Nanobody variants against the transcriptional antiterminator Rof

The target is the transcriptional antiterminator Rof from Amphritea.

Target sequence: MSEYIPIQCGLHDSYELACIRNLVDKVIWRGDDGQIHRHKLRFLTIEIKDGGEYLVAADQDGIPFHIRLDRIESMPPGHQKA

Starting nanobody (VHH), numbered sequentially along the chain: QLQLVESGGGLVQAGGSLRLSCTASGSYALAGWFRQGPGKEREFVAYILSSSGTTYYADSVKGRFTISRDNAKNTLYLQMNSLKSEDTAVYYCAALGPGSGSNLVWGKGTRVTVSS

Folding the sequences together gives this model.
Amino acid sequence: MSEYIPIQCGLHDSYELACIRNLVDKVIWRGDDGQIHRHKLRFLTIEIKDGGEYLVAADQDGIPFHIRLDRIESMPPGHQKA
Amino acid sequence: QLQLVESGGGLVQAGGSLRLSCTASGSYALAGWFRQGPGKEREFVAYILSSSGTTYYADSVKGRFTISRDNAKNTLYLQMNSLKSEDTAVYYCAALGPGSGSNLVWGKGTRVTVSS
Repeated sequence: MSEYIPIQCGLHDSYELACIRNLVDKVIWRGDDGQIHRHKLRFLTIEIKDGGEYLVAADQDGIPFHIRLDRIESMPPGHQKA
Repeated sequence: QLQLVESGGGLVQAGGSLRLSCTASGSYALAGWFRQGPGKEREFVAYILSSSGTTYYADSVKGRFTISRDNAKNTLYLQMNSLKSEDTAVYYCAALGPGSGSNLVWGKGTRVTVSS
């Protein structure tokens, strides 16, 4: 059932920091429907469930999103590439 | 398919209390409440995460509303205290399924009317 592939530790730490600071940024991801989603989201927390890691975030209207970290194609705020 | 059924709405005097319930037919990652008042856009009220129990509230309800859940009944609650006329709205239960990119599932809504 789970197809999650763990992301790099540095990238994960950047997501955690963005959530702690409640930053707002554009998030681009591939959904379960196979389509690309693009939304400006406030980072809330990282949730670990069923062997996967998910970004929990909300848009300006408070609509929540639950997004697998390994399906996000954008970078978190403040992340620097190695 | 995840389904949500709200209950507990009604007429209540300003300053009073009311508790809403929402029973889910399946698992969810996050669930919560939205509301839509007369002539207003739908607005966020509160969330709760299924894994950690962490809660989030809109500023307009902080300190007055409490979201909670009973995992054995797969039910979440919204305890509304110190109700004001501006809390008058249809309250909708909403939940995200456990998968990534799930669409938010909505209940049918339950009406709360706060009278003076």

No experimental data stand behind these structures and binding outcomes; all are computed predictions.

1. The predicted affinity conferred by S100I falls far below that of the parent sequence, here the starting nanobody. Binder S100 lies against target I67 and R68 and hydrogen bonds to the R68 backbone. Isoleucine replaces the hydroxyl with branched, nonpolar bulk, and the variant cannot be placed reliably on the target. The lost bond, crowding or both may be responsible.

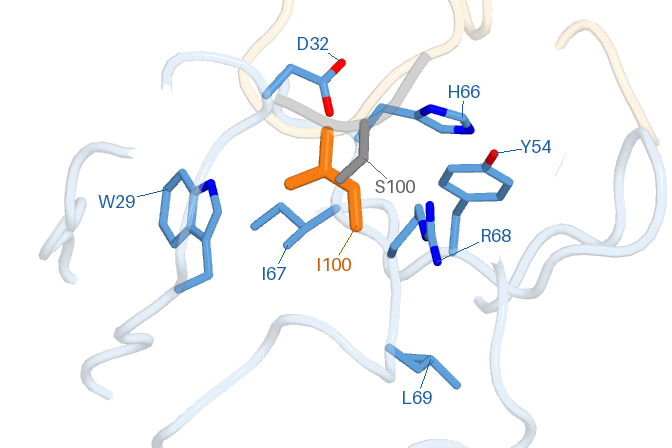
S100I laid onto the parent's pose, with the old side chain in gray, the new one in orange and target residues, including I67 and R68, in blue. Here and below, any dashes link polar atoms that lie close in one sampled model; the text counts only contacts that most of the models share.

2. Our model estimates that G99L with S100E greatly diminishes binding. In the parent, the backbone of binder G99 hydrogen bonds to target H66, while S100 meets target I67 and R68. The variant has no dependable binding position, so nothing shows whether glutamate reaches the arginine. Larger side chains may distort this glycine-rich loop, but the two effects cannot be separated.

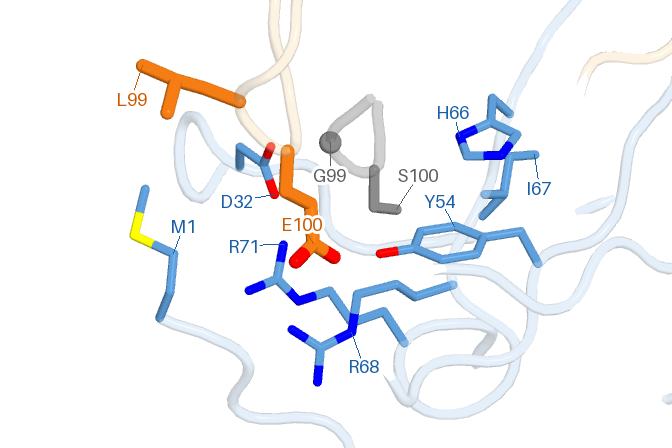
G99L and S100E laid onto the parent's pose near target H66, I67 and R68.

3. After S50A and S100G, the predicted affinity for the target is lower. Each mutation removes a binder hydroxyl: S50 hydrogen bonds to target K49, and S100 to the backbone of target R68. Either loss could matter, and the modelled complex is too uncertain to show any replacement contacts.

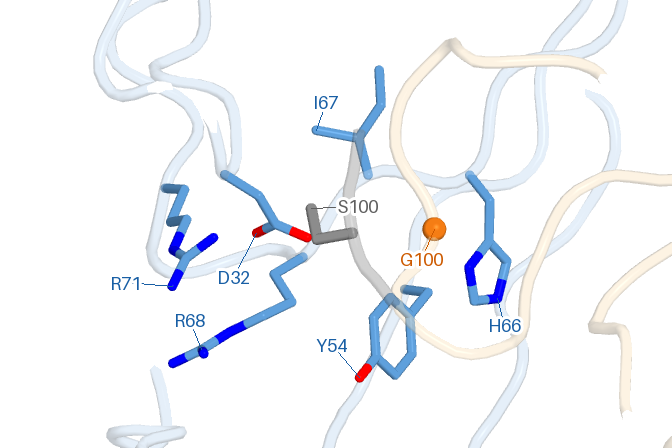
S100G superimposed on the parent's pose beside target H66, I67 and R68.

4. The computed affinity conferred by Y47M with S50W trails that of the parent sequence. Binder Y47 rests on target P64 and hydrogen bonds to the backbone of target G62. Methionine has neither its ring nor its hydroxyl, while tryptophan puts a large ring where S50 bonds to target K49. With no trustworthy structure for the variant, neither mutation can be singled out.

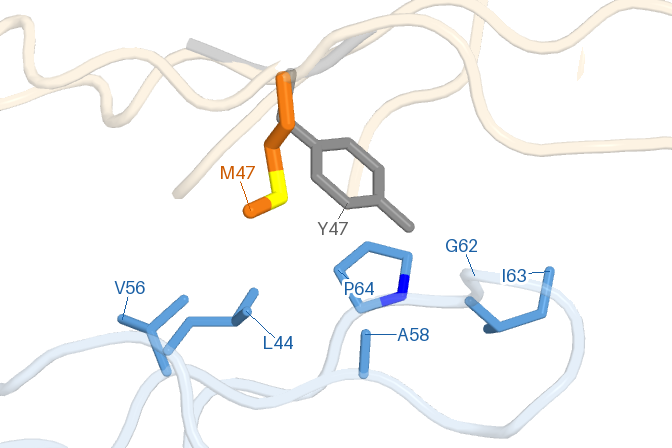
Y47M with target G62, I63 and P64.

5. Our model estimates that S100G alone diminishes binding, so this mutation is unfavorable even without S50A. Glycine offers no side chain to target I67 and R68, and the variant's placement is uncertain. Since both shrinking and enlarging binder S100 are costly, a small polar residue appears to suit this spot.

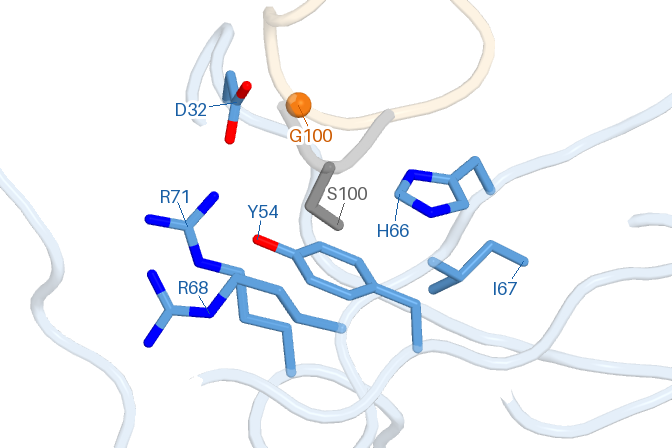
S100G laid onto the parent's pose among target Y54, I67 and R68.

6. After Y56W and G97L, the predicted affinity is much higher. Binder Y56 contacts target L44, and the broader tryptophan ring extends to target T45 as well. Binder G97 has no persistent contact, and leucine there only grazes target H66. Elsewhere, binder F34, L49 and S100 lose their packing against target P64, V56 and I67, respectively. Greater burial by tryptophan is a plausible source of the gain, although leucine could also help by shaping the loop. Both mutations enter the parent sequence.

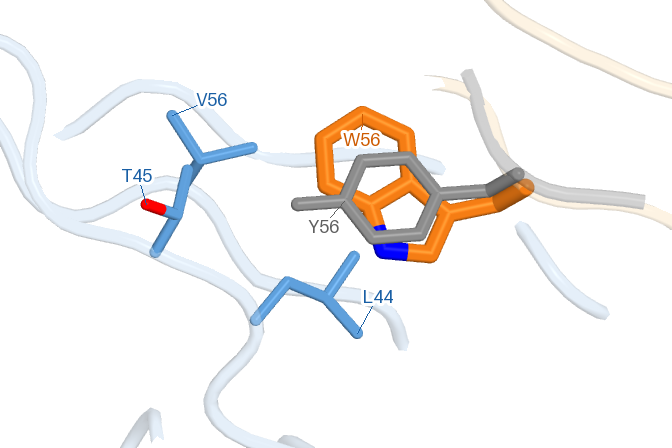
Y56W with target L44, T45 and V56.

7. The predicted affinity conferred by W56E trails that of the new parent sequence by a wide margin. The ring covering target L44 and T45 gives way to a short, charged side chain, and no reliable complex emerges. A carboxylate is costly to strip of water, which probably makes it a poor partner for this largely nonpolar patch.

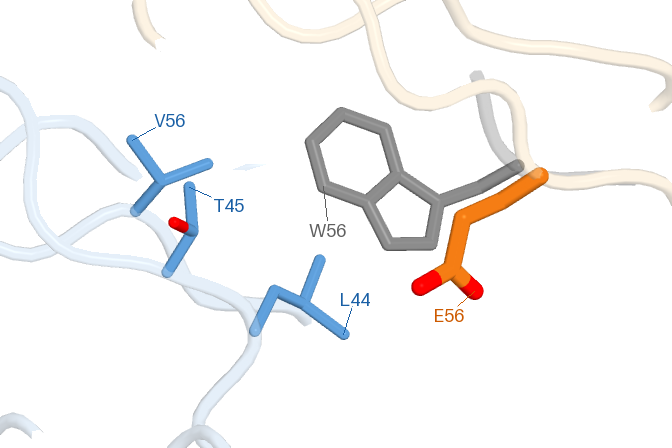
W56E overlaid on the parent's pose beside target L44, T45 and V56.

8. Our model estimates that W56F with G99Y weakens binding. Binder F56 still covers target L44 and T45. Binder Y99 hydrogen bonds to target D50 and leans on target Y54, but gives up the backbone bond that glycine makes to target H66. Binder L49 regains target V56, while binder S51 stops packing against target E47. The new contacts apparently fail to compensate for the smaller ring, the lost backbone bond or both.

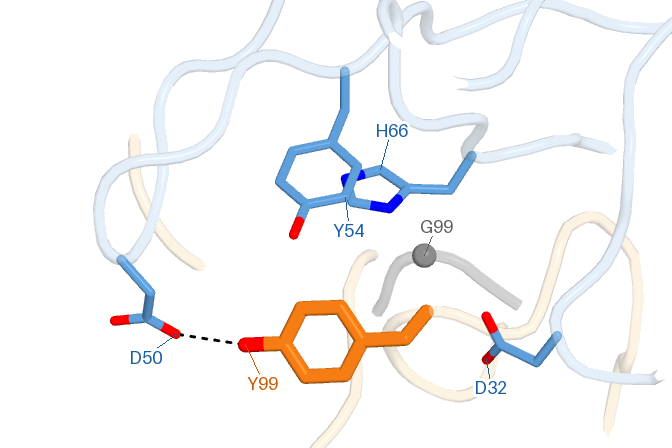
G99Y with target D50, Y54 and H66.

9. After L49H and L96I, the expected affinity is far lower. In the parent, binder L49 touches target E47, and binder L96 lies along target P64, F65 and H66. Histidine adds polarity, and isoleucine moves the side-chain branch next to the backbone. Either could spoil the fit, but the variant's contacts cannot be assigned with confidence.

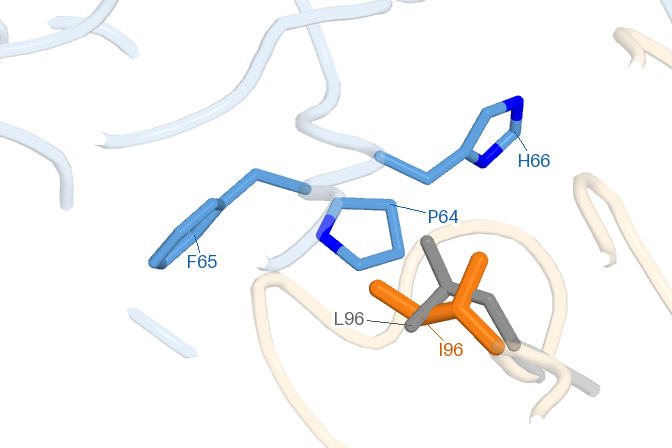
L96I with target P64, F65 and H66.

10. The modelled affinity conferred by A29Y with P98H falls far short of that of the parent sequence. Binder position 29 touches target H66 as either alanine or tyrosine. Binder P98 brushes the same residue, whereas H98 has no lasting contact, and binder S102 gains a hydrogen bond to the backbone of target P64. These modest changes do not explain so large a loss.

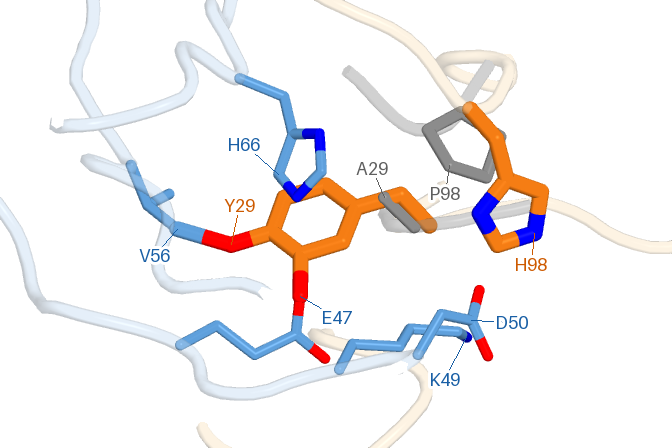
A29Y and P98H with target K49, D50 and H66.

11. Our model estimates that S102N boosts binding. Binder residue 102 sits against target F65 before and after, so the contacts offer no clear reason. Asparagine remains polar, and its longer amide side chain may fit the ring better or steady the loop. S102N joins the parent sequence.

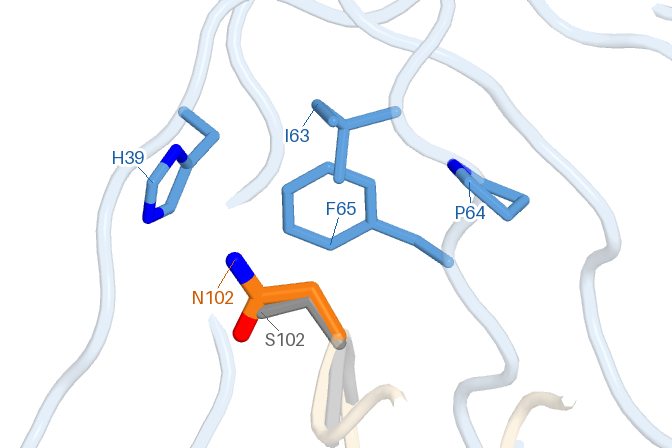
S102N with target H39, P64 and F65.

12. After G101K, the predicted affinity is much lower. Binder G101 and target H66 are hydrogen bonded backbone to backbone, which brings the chains close together. With lysine, the nanobody finds no well-defined position. There may be no room for a side chain, or the loop may need backbone angles that favor glycine.

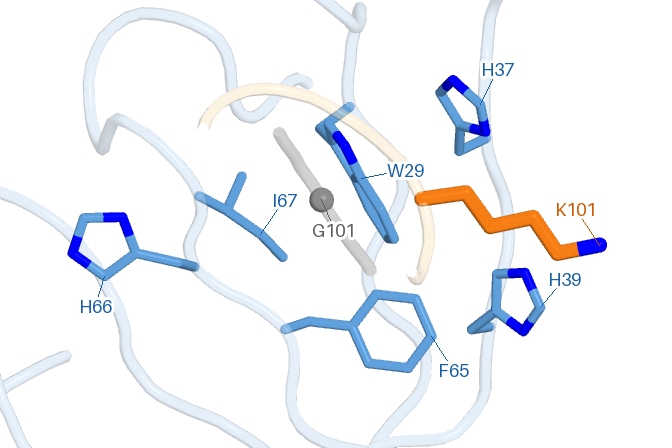
G101K with target W29, F65, H66 and I67.

13. The predicted affinity conferred by L104F exceeds that of the parent sequence. Both side chains contact target I63 and P64, but the flat aromatic ring may cover this hydrophobic surface more fully. The wider interface shifts too: binder A29 and P98 gain contact with target K49, and binder L49 with target V56, while binder F34 loses target G62 and binder L96 loses target P64. L104F is carried forward.

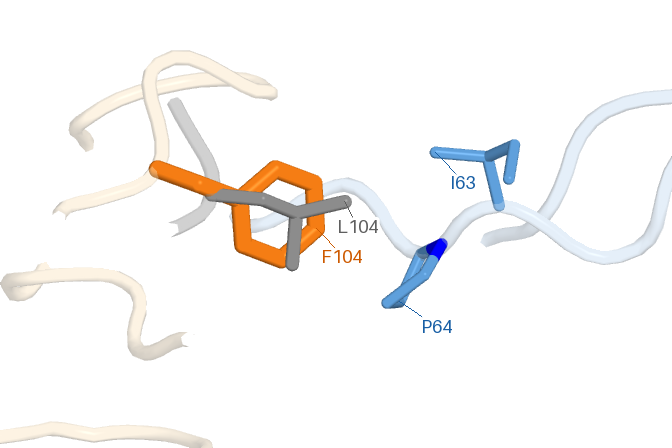
L104F with target I63 and P64.

14. Our model estimates that W56F with G99R sharply reduces binding. The ring over target L44 and T45 shrinks, and a long, positive side chain replaces the glycine whose backbone bonds to target H66. The resulting complex is poorly defined. As in variant 8, positions 56 and 99 change together, so the cost of each remains unknown.

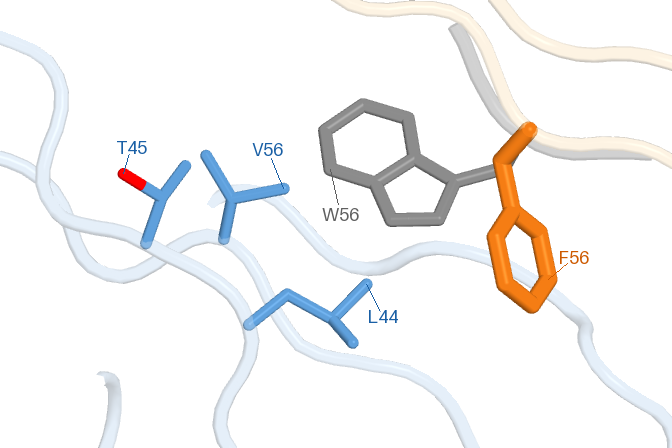
W56F laid onto the parent's pose near target L44, T45 and V56.

15. After A29K, the computed affinity is far lower. Binder A29 tucks against target K49 and H66, whereas the lysine variant has no convincing placement. A long side chain probably crowds this site, and its charge may also repel target K49. Crowding would be consistent with variant 10, which contains A29Y.

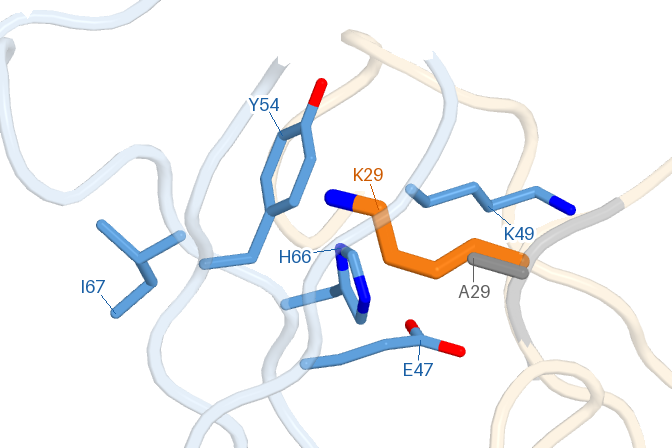
A29K overlaid on the parent's pose near target K49, Y54 and H66.

16. The predicted affinity conferred by G101L lags far behind that of the parent sequence. The model no longer settles on a complex in which the backbone bond to target H66 can be assessed. Uncharged leucine fares poorly just as lysine does, which points to size or backbone geometry as the likely constraint.

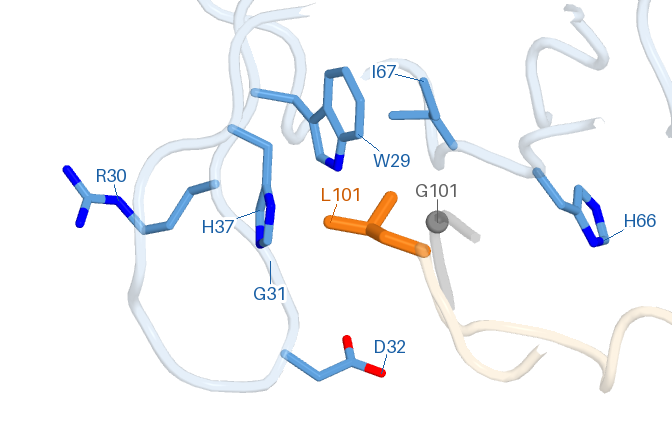
G101L with target W29, H66 and I67.

17. Our model estimates that P98L with G101R greatly diminishes binding. Binder P98 rests against target K49 and Y54, and binder G101 pairs with the backbone of target H66; the variant's own contacts are unresolved. Given variants 12 and 16, losing the glycine could account for the drop, so little can be concluded about P98L.

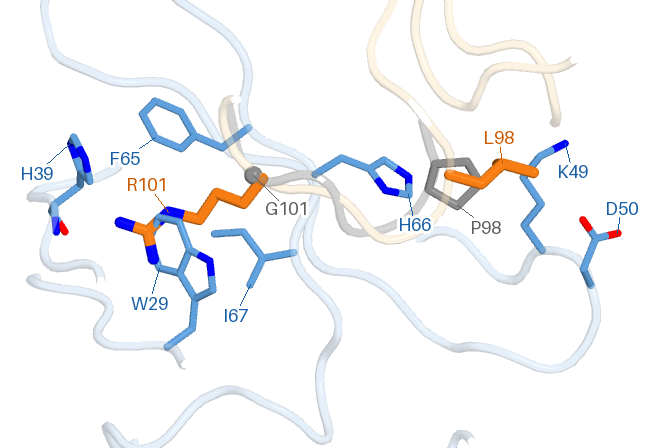
P98L and G101R laid onto the parent's pose near target W29, K49 and H66.

18. After Y47I, the predicted affinity is about the same. Isoleucine keeps the contact with target P64 but cannot form tyrosine's hydrogen bond to the backbone of target G62. Binder W56 now bonds to that backbone and also touches P64, which may compensate. Meanwhile, binder A29, S51 and W56 lose packing against target K49, E47 and T45, respectively. The parent sequence keeps Y47.

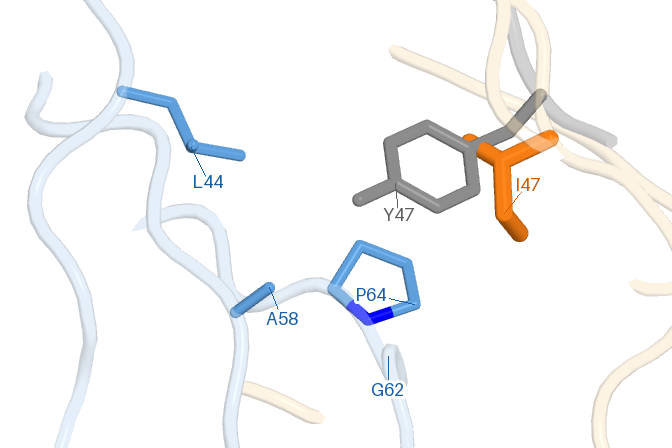
Y47I with target L44, G62 and P64.

19. The expected affinity conferred by F104K is far below that of the parent sequence. Binder F104 covers target I63 and P64, and with lysine the binding position becomes uncertain. Phenylalanine ranks above leucine here and far above lysine, suggesting that this patch rewards hydrophobic area and tolerates a charged group poorly.

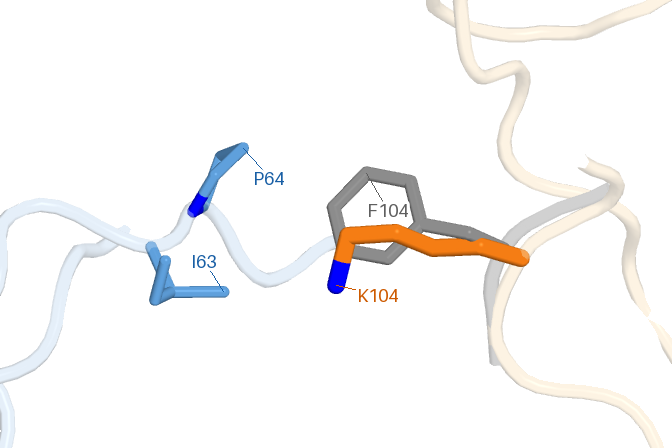
F104K superimposed on the parent's pose beside target I63 and P64.

The best design overall is variant 13, which carries Y56W, G97L, S102N and L104F. It is predicted to bind far better than the starting nanobody, and its interface is modelled with confidence.

Final sequence: QLQLVESGGGLVQAGGSLRLSCTASGSYALAGWFRQGPGKEREFVAYILSSSGTTWYADSVKGRFTISRDNAKNTLYLQMNSLKSEDTAVYYCAALLPGSGNNFVWGKGTRVTVSS

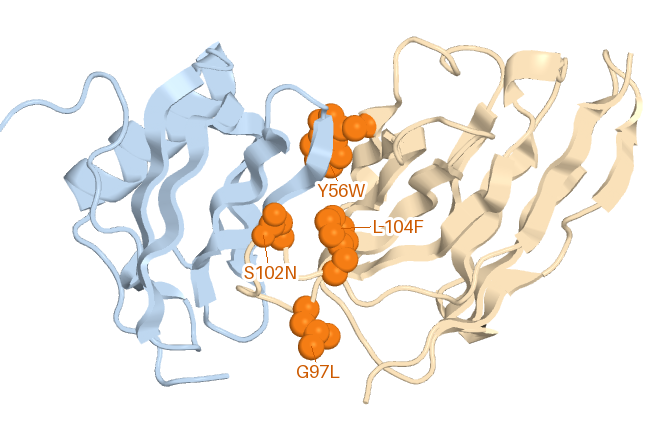
The whole final complex, with the target in pale blue, the binder in pale orange and the side chains that differ from the start as orange spheres.

The predictions favor a binder that follows the target strand from G62 to R68 closely. In the final design, the backbones of binder G99, S100 and G101 all hydrogen bond to target H66, while binder L96 and N102 lie against target F65. Glycine is strongly favored at 101, serine at 100 ranks above the replacements tried, and asparagine is preferred to serine at 102. Support for binder L96, L97, P98 and G99 is less direct, because each changes only alongside another position.

Around this loop, the predictions favor aromatic residues on the target's nonpolar patches: binder F104 over target I63 and P64, and binder W56, introduced together with L97, over target L44 and T45. Binder position 47 accepts either tyrosine or isoleucine against target P64, and binder position 29 does best as a small alanine beside target K49 and H66. The changes to avoid are charged residues at binder positions 56 and 104, and added bulk at 29 or along 99 to 101.